# A nanobody against 5-carboxymethyl-2-hydroxymuconate Delta-isomerase

The binder covers a patch of Acinetobacter 5-carboxymethyl-2-hydroxymuconate Delta-isomerase formed by two helical segments and their adjoining loops. This surface offers exposed backbone, hydrophobic side chains and a pair of glutamates.

Target sequence: MPHLIANYSENIKDLKVKELLLNMNKALFSTGLFATSEEIKSRGQCNYDVVIGLDSKEEAYLHIILYILSGRNDEEKDYLSRTLLKTVEQEITTTKREEISIQICIEVTEIDRKSYNKKII

Starting nanobody (VHH, 126 residues): QVQLQESGGGLVQAGGSLRLSCAASGNTDNILAMGWYRQAPGKERELVASILRNGVTFYADSVKGRFTISRDNAKNTVYLQMNSLKPEDTAVYYCAARDLGSRGGSLFDPRGYDYWGQGTQVTVSS

The two are predicted to dock like this:
Amino acid sequence: MPHLIANYSENIKDLKVKELLLNMNKALFSTGLFATSEEIKSRGQCNYDVVIGLDSKEEAYLHIILYILSGRNDEEKDYLSRTLLKTVEQEITTTKREEISIQICIEVTEIDRKSYNKKII
Amino acid sequence: QVQLQESGGGLVQAGGSLRLSCAASGNTDNILAMGWYRQAPGKERELVASILRNGVTFYADSVKGRFTISRDNAKNTVYLQMNSLKPEDTAVYYCAARDLGSRGGSLFDPRGYDYWGQGTQVTVSS
């Protein structure tokens, strides 16, 4: 644990998804809130059926959900959220070539420690 | 493998200031966070302030605006500047460090810290 899911709309052209995921994992590890980098797992999901507002054509959507075990306070979760937002903004800004508005939405969600299990085989 | 040594505690009048120091020695290259905890008689140990390797800081609500944590990397030393001290700040103050491969988790949970100093007494008289 943690798990990160990046849901992005297909109209974000030339998004380097694996580089974005790696940079987010690095940023999370650099916070010192995760003891090992090997436990940080992230994936991207491309979405084709996306509607923003009342079907705005010049918008894109990137929704990131970070799942962490319970026990962190609101200030720590806010720090994680802002760290991810900054990382995503920097990555998008350096690779963006089109005039499309991208809504970047970050949320941090707790998973109950009592019912979470992990094993490496 | 990491030793923590606190200094700077003492007796001070309410409204006064103290500066605590925590020198880290040994294998300090893998320290992810350092901080200060305090424990008053009959109370549980609580976080006062924490500083991450990248310089980001966290504070207990009860000390925000009065206490400042800082770090001198050349000396492997973390400081706690305590201003506008109140009688309720009276406690034993402990330095703590979180190492790579620790339990992780909240900086406010003492179980996530691998190394502890022996503590220094701070007494604030009214």

Numbering is sequential along each chain and follows no antibody scheme. Target residues are labelled as such, and all others belong to the binder. At the start, CDR2 rests against the helix bearing target E75, E76 and Y79, while CDR3 reaches from that helix to target F29, G32 and L33. All structures and outcomes here are computed predictions, and real binding may differ.

## Trial 1: L100F and S106T

In CDR3, L100 lies against target F29, while S106 touches target R72 and hydrogen-bonds to target E76. The predicted effect of the two swaps is a far looser hold. The variant has no reliable placement. Either larger side chain may crowd the loop, but their effects cannot be separated.

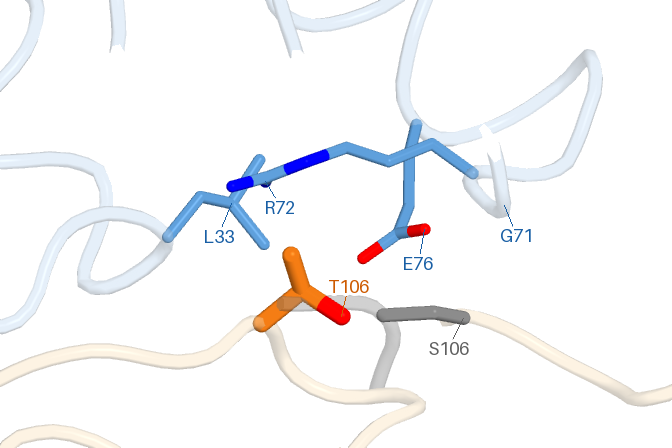
S106T is shown near target L33, R72 and E76, with the old side chain gray, the new one orange and target residues blue. Dashes in these pictures mark polar contacts in a single prediction; the discussion ignores those that don't recur across predictions.

## Trial 2: S106R

This swap replaces only the serine that bonds to target E76. Once it is made, the binder is expected to grip far more loosely than the starting design. No dependable pose emerges. Arginine could pair with the glutamate, but it probably lacks room and may be repelled by target R72.

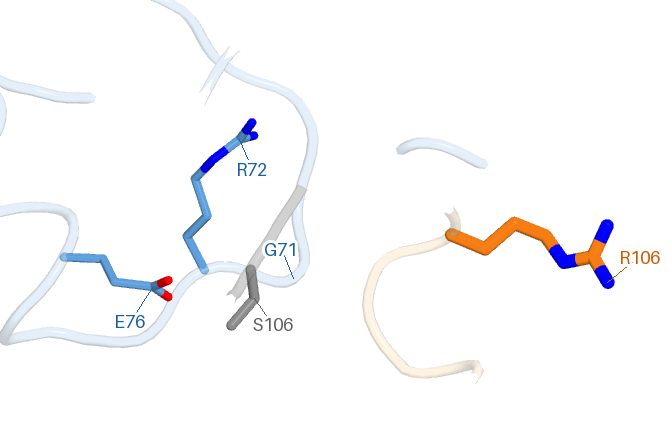
S106R is overlaid on the earlier pose beside target G71, R72 and E76.

## Trial 3: S102T and F108W

In CDR3, S102 grazes target A35, and F108 rests on target N73 and E76. Given these swaps, the variant is expected to fall short of the starting design. Its position on the target is uncertain. Tryptophan may be too large for the phenylalanine's site, though the trial isolates neither swap.

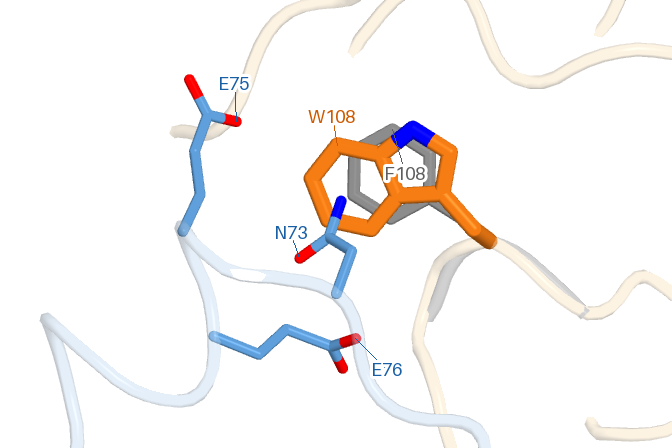
F108W is shown with target N73, E75 and E76.

## Trial 4: M34R

M34, in CDR1, makes no lasting contact with the target. The modelled effect of arginine here is a looser hold. R34 makes no lasting contact either, yet R98 loses its hydrogen bond to the backbone of target G32, and S106 stops touching target R72. The new charge may disturb the support beneath CDR3.

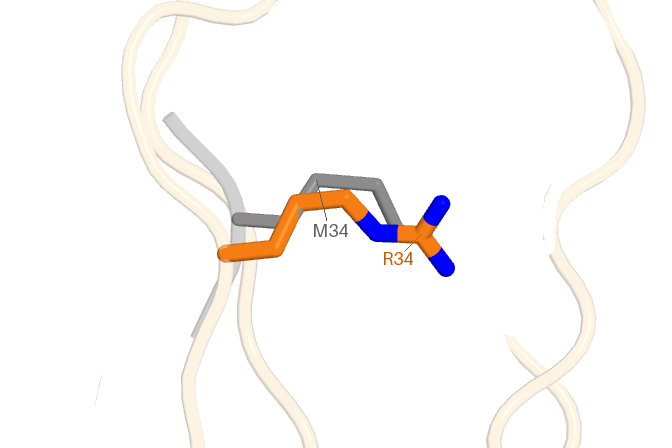
M34R is shown with no target residue close enough to draw.

## Trial 5: L32V

L32, also in CDR1, only brushes target G32. With valine in its place, the binder is predicted to grip more tightly than the starting design. V32 settles against target G32, so the shorter, branched side chain seems to fit better over the backbone that glycine leaves exposed. The swap is carried forward.

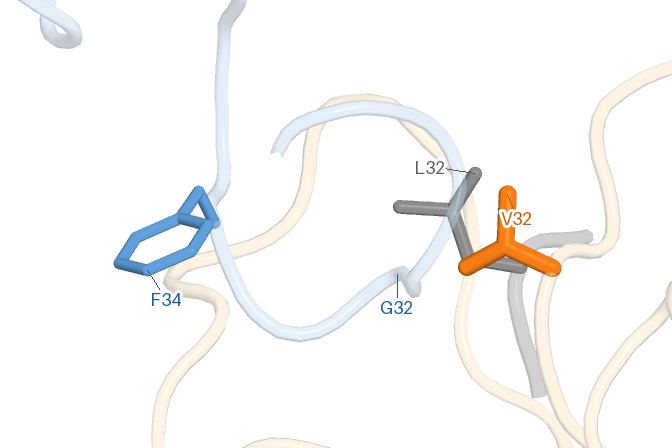
L32V is shown beside target G32 and F34.

## Trial 6: S102F, G105D and L107R

S102 skims target A35, and G105 shares a backbone hydrogen bond with target L33. L107 leans on that same leucine and bonds through its backbone to target E76. The variant is expected to fall far short of the best design so far. It cannot be placed reliably. Two new charges beside a hydrophobic residue are a plausible cause, although bulk at 102 may contribute.

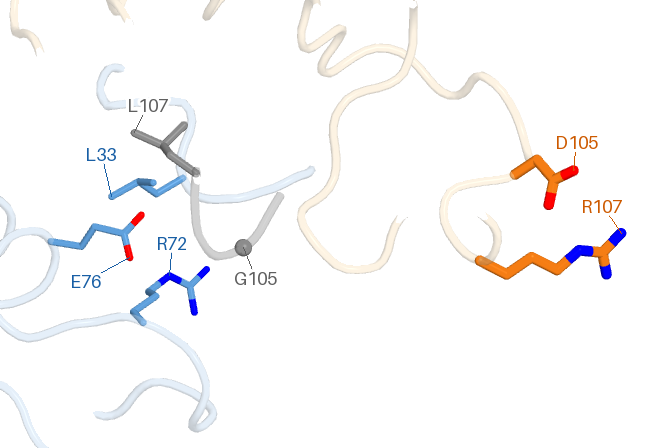
L107R and G105D are overlaid on the earlier pose near target L33, R72 and E76.

## Trial 7: F58M

The ring of F58, in CDR2, lies across target E75, E76 and Y79. The computed effect of the swap is a looser hold. The binder adopts a different pose, in which M58 merely grazes target G32. This suggests that the flat ring helps seat CDR2 on the helix in a way that flexible methionine does not.

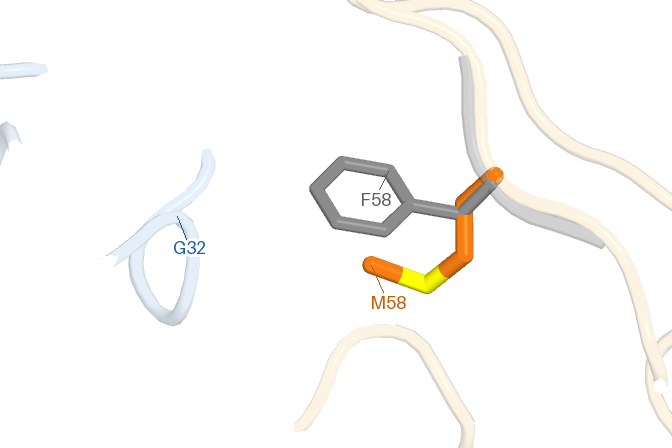
F58M is shown near target G32, with the old binder laid onto the new pose.

## Trial 8: N54G and G104R

N54 in CDR2 hydrogen-bonds to target Y79, and G104 in CDR3 lightly touches target L33, F34 and A35. Once both are swapped, the predicted grip is far looser than that of the best design so far.

R104 rests on target A35 and forms a salt bridge with target E39, and L107 gains contact with target E76. However, G54 has no lasting contact, G105 loses its bond to target L33, and S106 leaves target R72, which now lies near the like charge of R98. These costs appear to outweigh the new salt bridge.

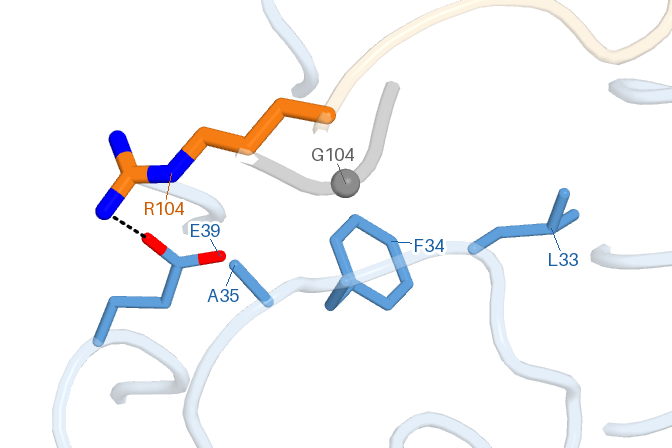
G104R is shown with target L33, F34, A35 and E39.

## Trial 9: D29F and S102T

D29 in CDR1 has no stable target contact, and S102 just reaches target A35. Given these swaps, the variant is expected to surpass the best design so far, and both are kept. The binder's new F29 and T102 engage the target no more than their predecessors, so the contacts do not explain the gain. The tolerance of S102T here makes F108W the likelier problem in trial 3.

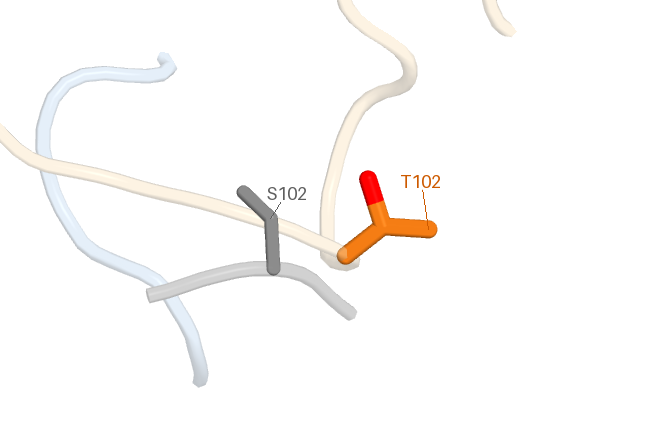
S102T is shown with no target residue near enough to draw.

## Trial 10: G101V

G101, in CDR3, makes glancing contact with target F29 and A35. The predicted effect of valine is a far looser hold. No trustworthy pose results. The loop may need a backbone shape that glycine adopts easily, or may have no room for a side chain here.

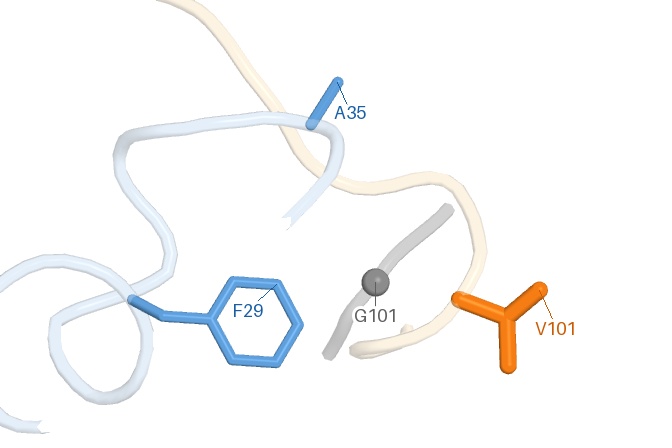
G101V is overlaid on the earlier pose beside target F29 and A35.

## Trial 11: V32L and R103E

V32 sits against target G32, while R103 in CDR3 brushes target G32, F34 and A35. After these swaps, the binder is expected to grip far more loosely than the best design so far. Its placement is unclear. Reversing the swap from trial 5 probably accounts for some of the loss, and the charge reversal may add to it.

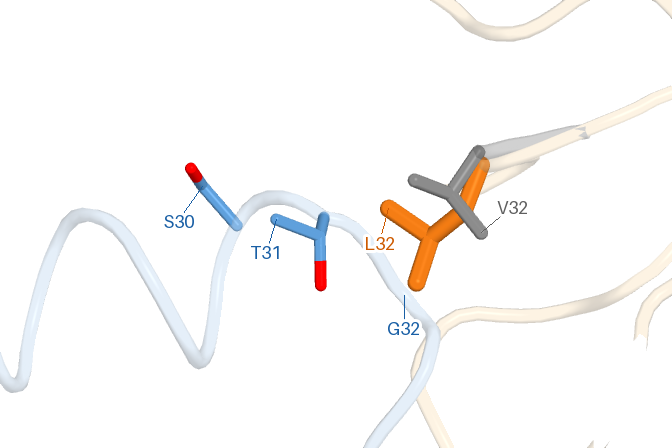
V32L is overlaid on the earlier pose near target S30, T31 and G32.

## Trial 12: F58Y, L100E and G104Y

F58 covers target E75, E76 and Y79, L100 meets target F29, and G104 skims the target loop from G32 to A35. The variant is expected to fall far short of the best design so far. It has no dependable pose. Glutamate seems a poor partner for target F29, but either tyrosine could also cause crowding.

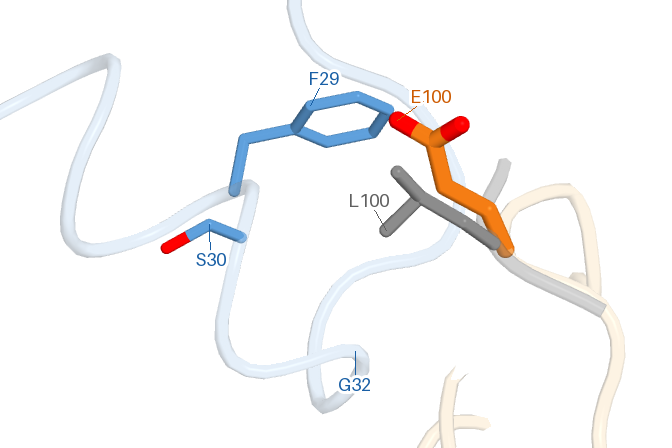
L100E is overlaid on the earlier pose beside target F29, S30 and G32.

## Trial 13: V32Y, L52Y and F108P

These swaps span all three CDRs: V32 touches target G32, L52 target Y79, and F108 target N73 and E76. The modelled effect is a far looser hold. The new contacts cannot be assigned. The tyrosines may overfill their sites, while proline removes an aromatic surface and restricts the backbone.

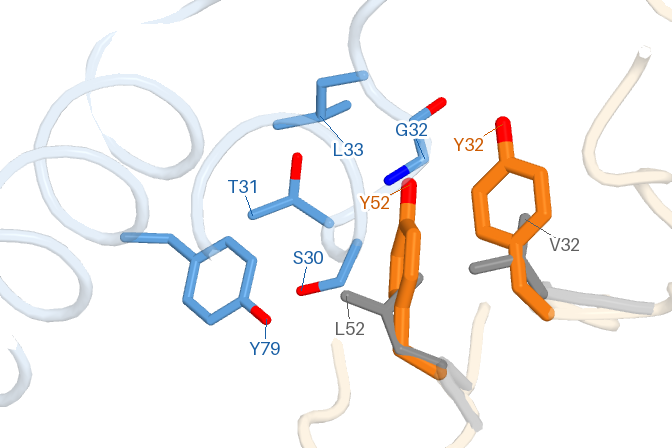
L52Y and V32Y are overlaid on the earlier pose near target T31, G32 and Y79.

## Trial 14: L100Y, G101S and G105D

L100 rests on target F29, G101 grazes target F29 and A35, and G105 bonds to the backbone of target L33. Once all three are replaced, the predicted grip is far looser than that of the best design so far. The pose is unresolved. Losing two glycines may reshape CDR3, consistent with trials 6 and 10, though no single swap can be blamed.

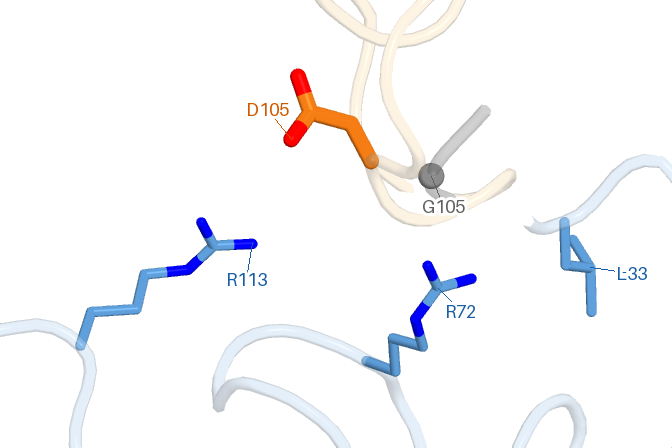
G105D is shown with target L33, R72 and R113.

## Trial 15: R98K, L100E and G104E

R98 hydrogen-bonds to the backbone of target G32, L100 contacts target F29, and G104 lightly meets the adjoining target loop. Given these CDR3 swaps, the variant is expected to fall far short of the best design so far. No reliable arrangement is found. Lysine may fail to reproduce the arginine's bond, and the glutamates may be costly to bury against a largely nonpolar patch.

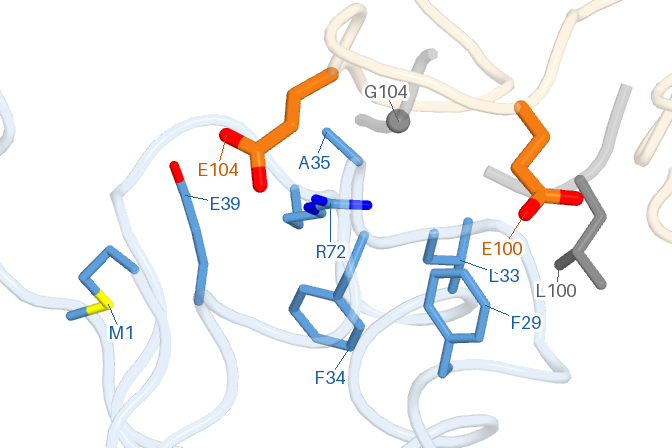
G104E and L100E are shown with target residues including F29, L33, F34 and A35.

## Trial 16: V32L and L107F

V32 lies against target G32, while L107 touches target L33 and bonds through its backbone to target E76. The computed effect of the pair is a looser hold.

F107 preserves the leucine's contacts, but L32 only brushes target G32. Y59 gains a backbone hydrogen bond to target E75. R103 now touches target F29 and bonds to its backbone, while L100 loses that residue and G105 loses its bond to target L33. Trial 5 points to V32L as a likely contributor.

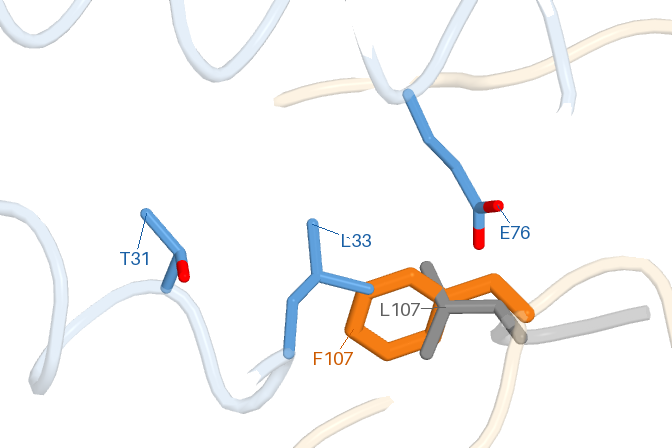
L107F is shown beside target T31, L33 and E76.

## Trial 17: A33V, D99L and L107F

A33 in CDR1 and D99 in CDR3 lack lasting target contacts, while L107 meets target L33 and bonds to target E76. With these swaps, the binder is predicted to grip more tightly than the best design so far, and all three are kept.

F107 retains both interactions and also lies against target E76. V33 and L99 still make no stable target contact. The broader ring may fill the site better, or the other swaps may steady the loops, so the credit cannot be divided.

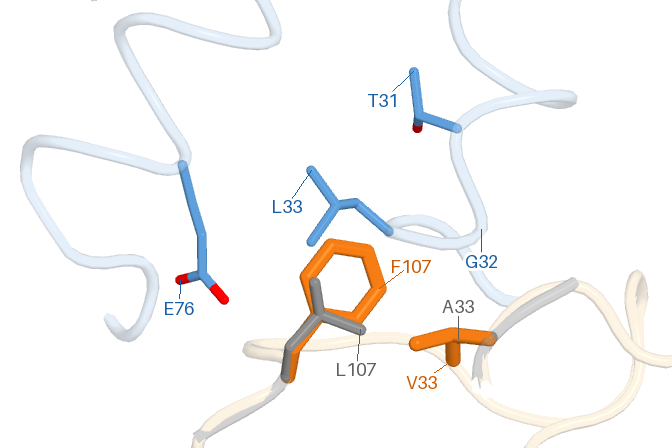
L107F and A33V are shown with target T31, G32, L33 and E76.

## What the predictions favor

The best design overall carries D29F, L32V, A33V, D99L, S102T and L107F, and is predicted to bind far better than the starting nanobody, with a confidently modelled interface.

Final sequence: QVQLQESGGGLVQAGGSLRLSCAASGNTFNIVVMGWYRQAPGKERELVASILRNGVTFYADSVKGRFTISRDNAKNTVYLQMNSLKPEDTAVYYCAARLLGTRGGSFFDPRGYDYWGQGTQVTVSS

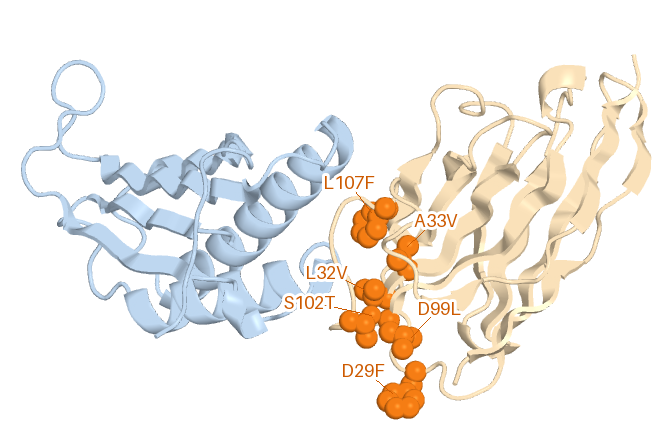
The final complex is shown with the target pale blue, the binder pale orange and side chains that differ from the start as orange spheres.

On the helix bearing target Y79, the favored design places hydrophobic L52 and V56, a hydrogen bond from N54, and the ring of F58, which does better than methionine. Around target E76, it uses a small hydroxyl side chain at 106 and phenylalanines at 107 and 108.

At target G32 and L33, the predictions favor a close fit to the backbone: compact V32 in preference to leucine, with hydrogen bonds from R98 and G105. Nonpolar L100 covers target F29 and S30, and glycine is retained at 101 and 104.

The predictions disfavor valine at 101 and arginine at 34 or 106, each tested alone. Every combination that replaces L100, G104, G105 or F108 also fares worse, although individual effects remain uncertain. Overall, they favor close nonpolar packing and a CDR3 that keeps its glycines, with no newly introduced charged side chains.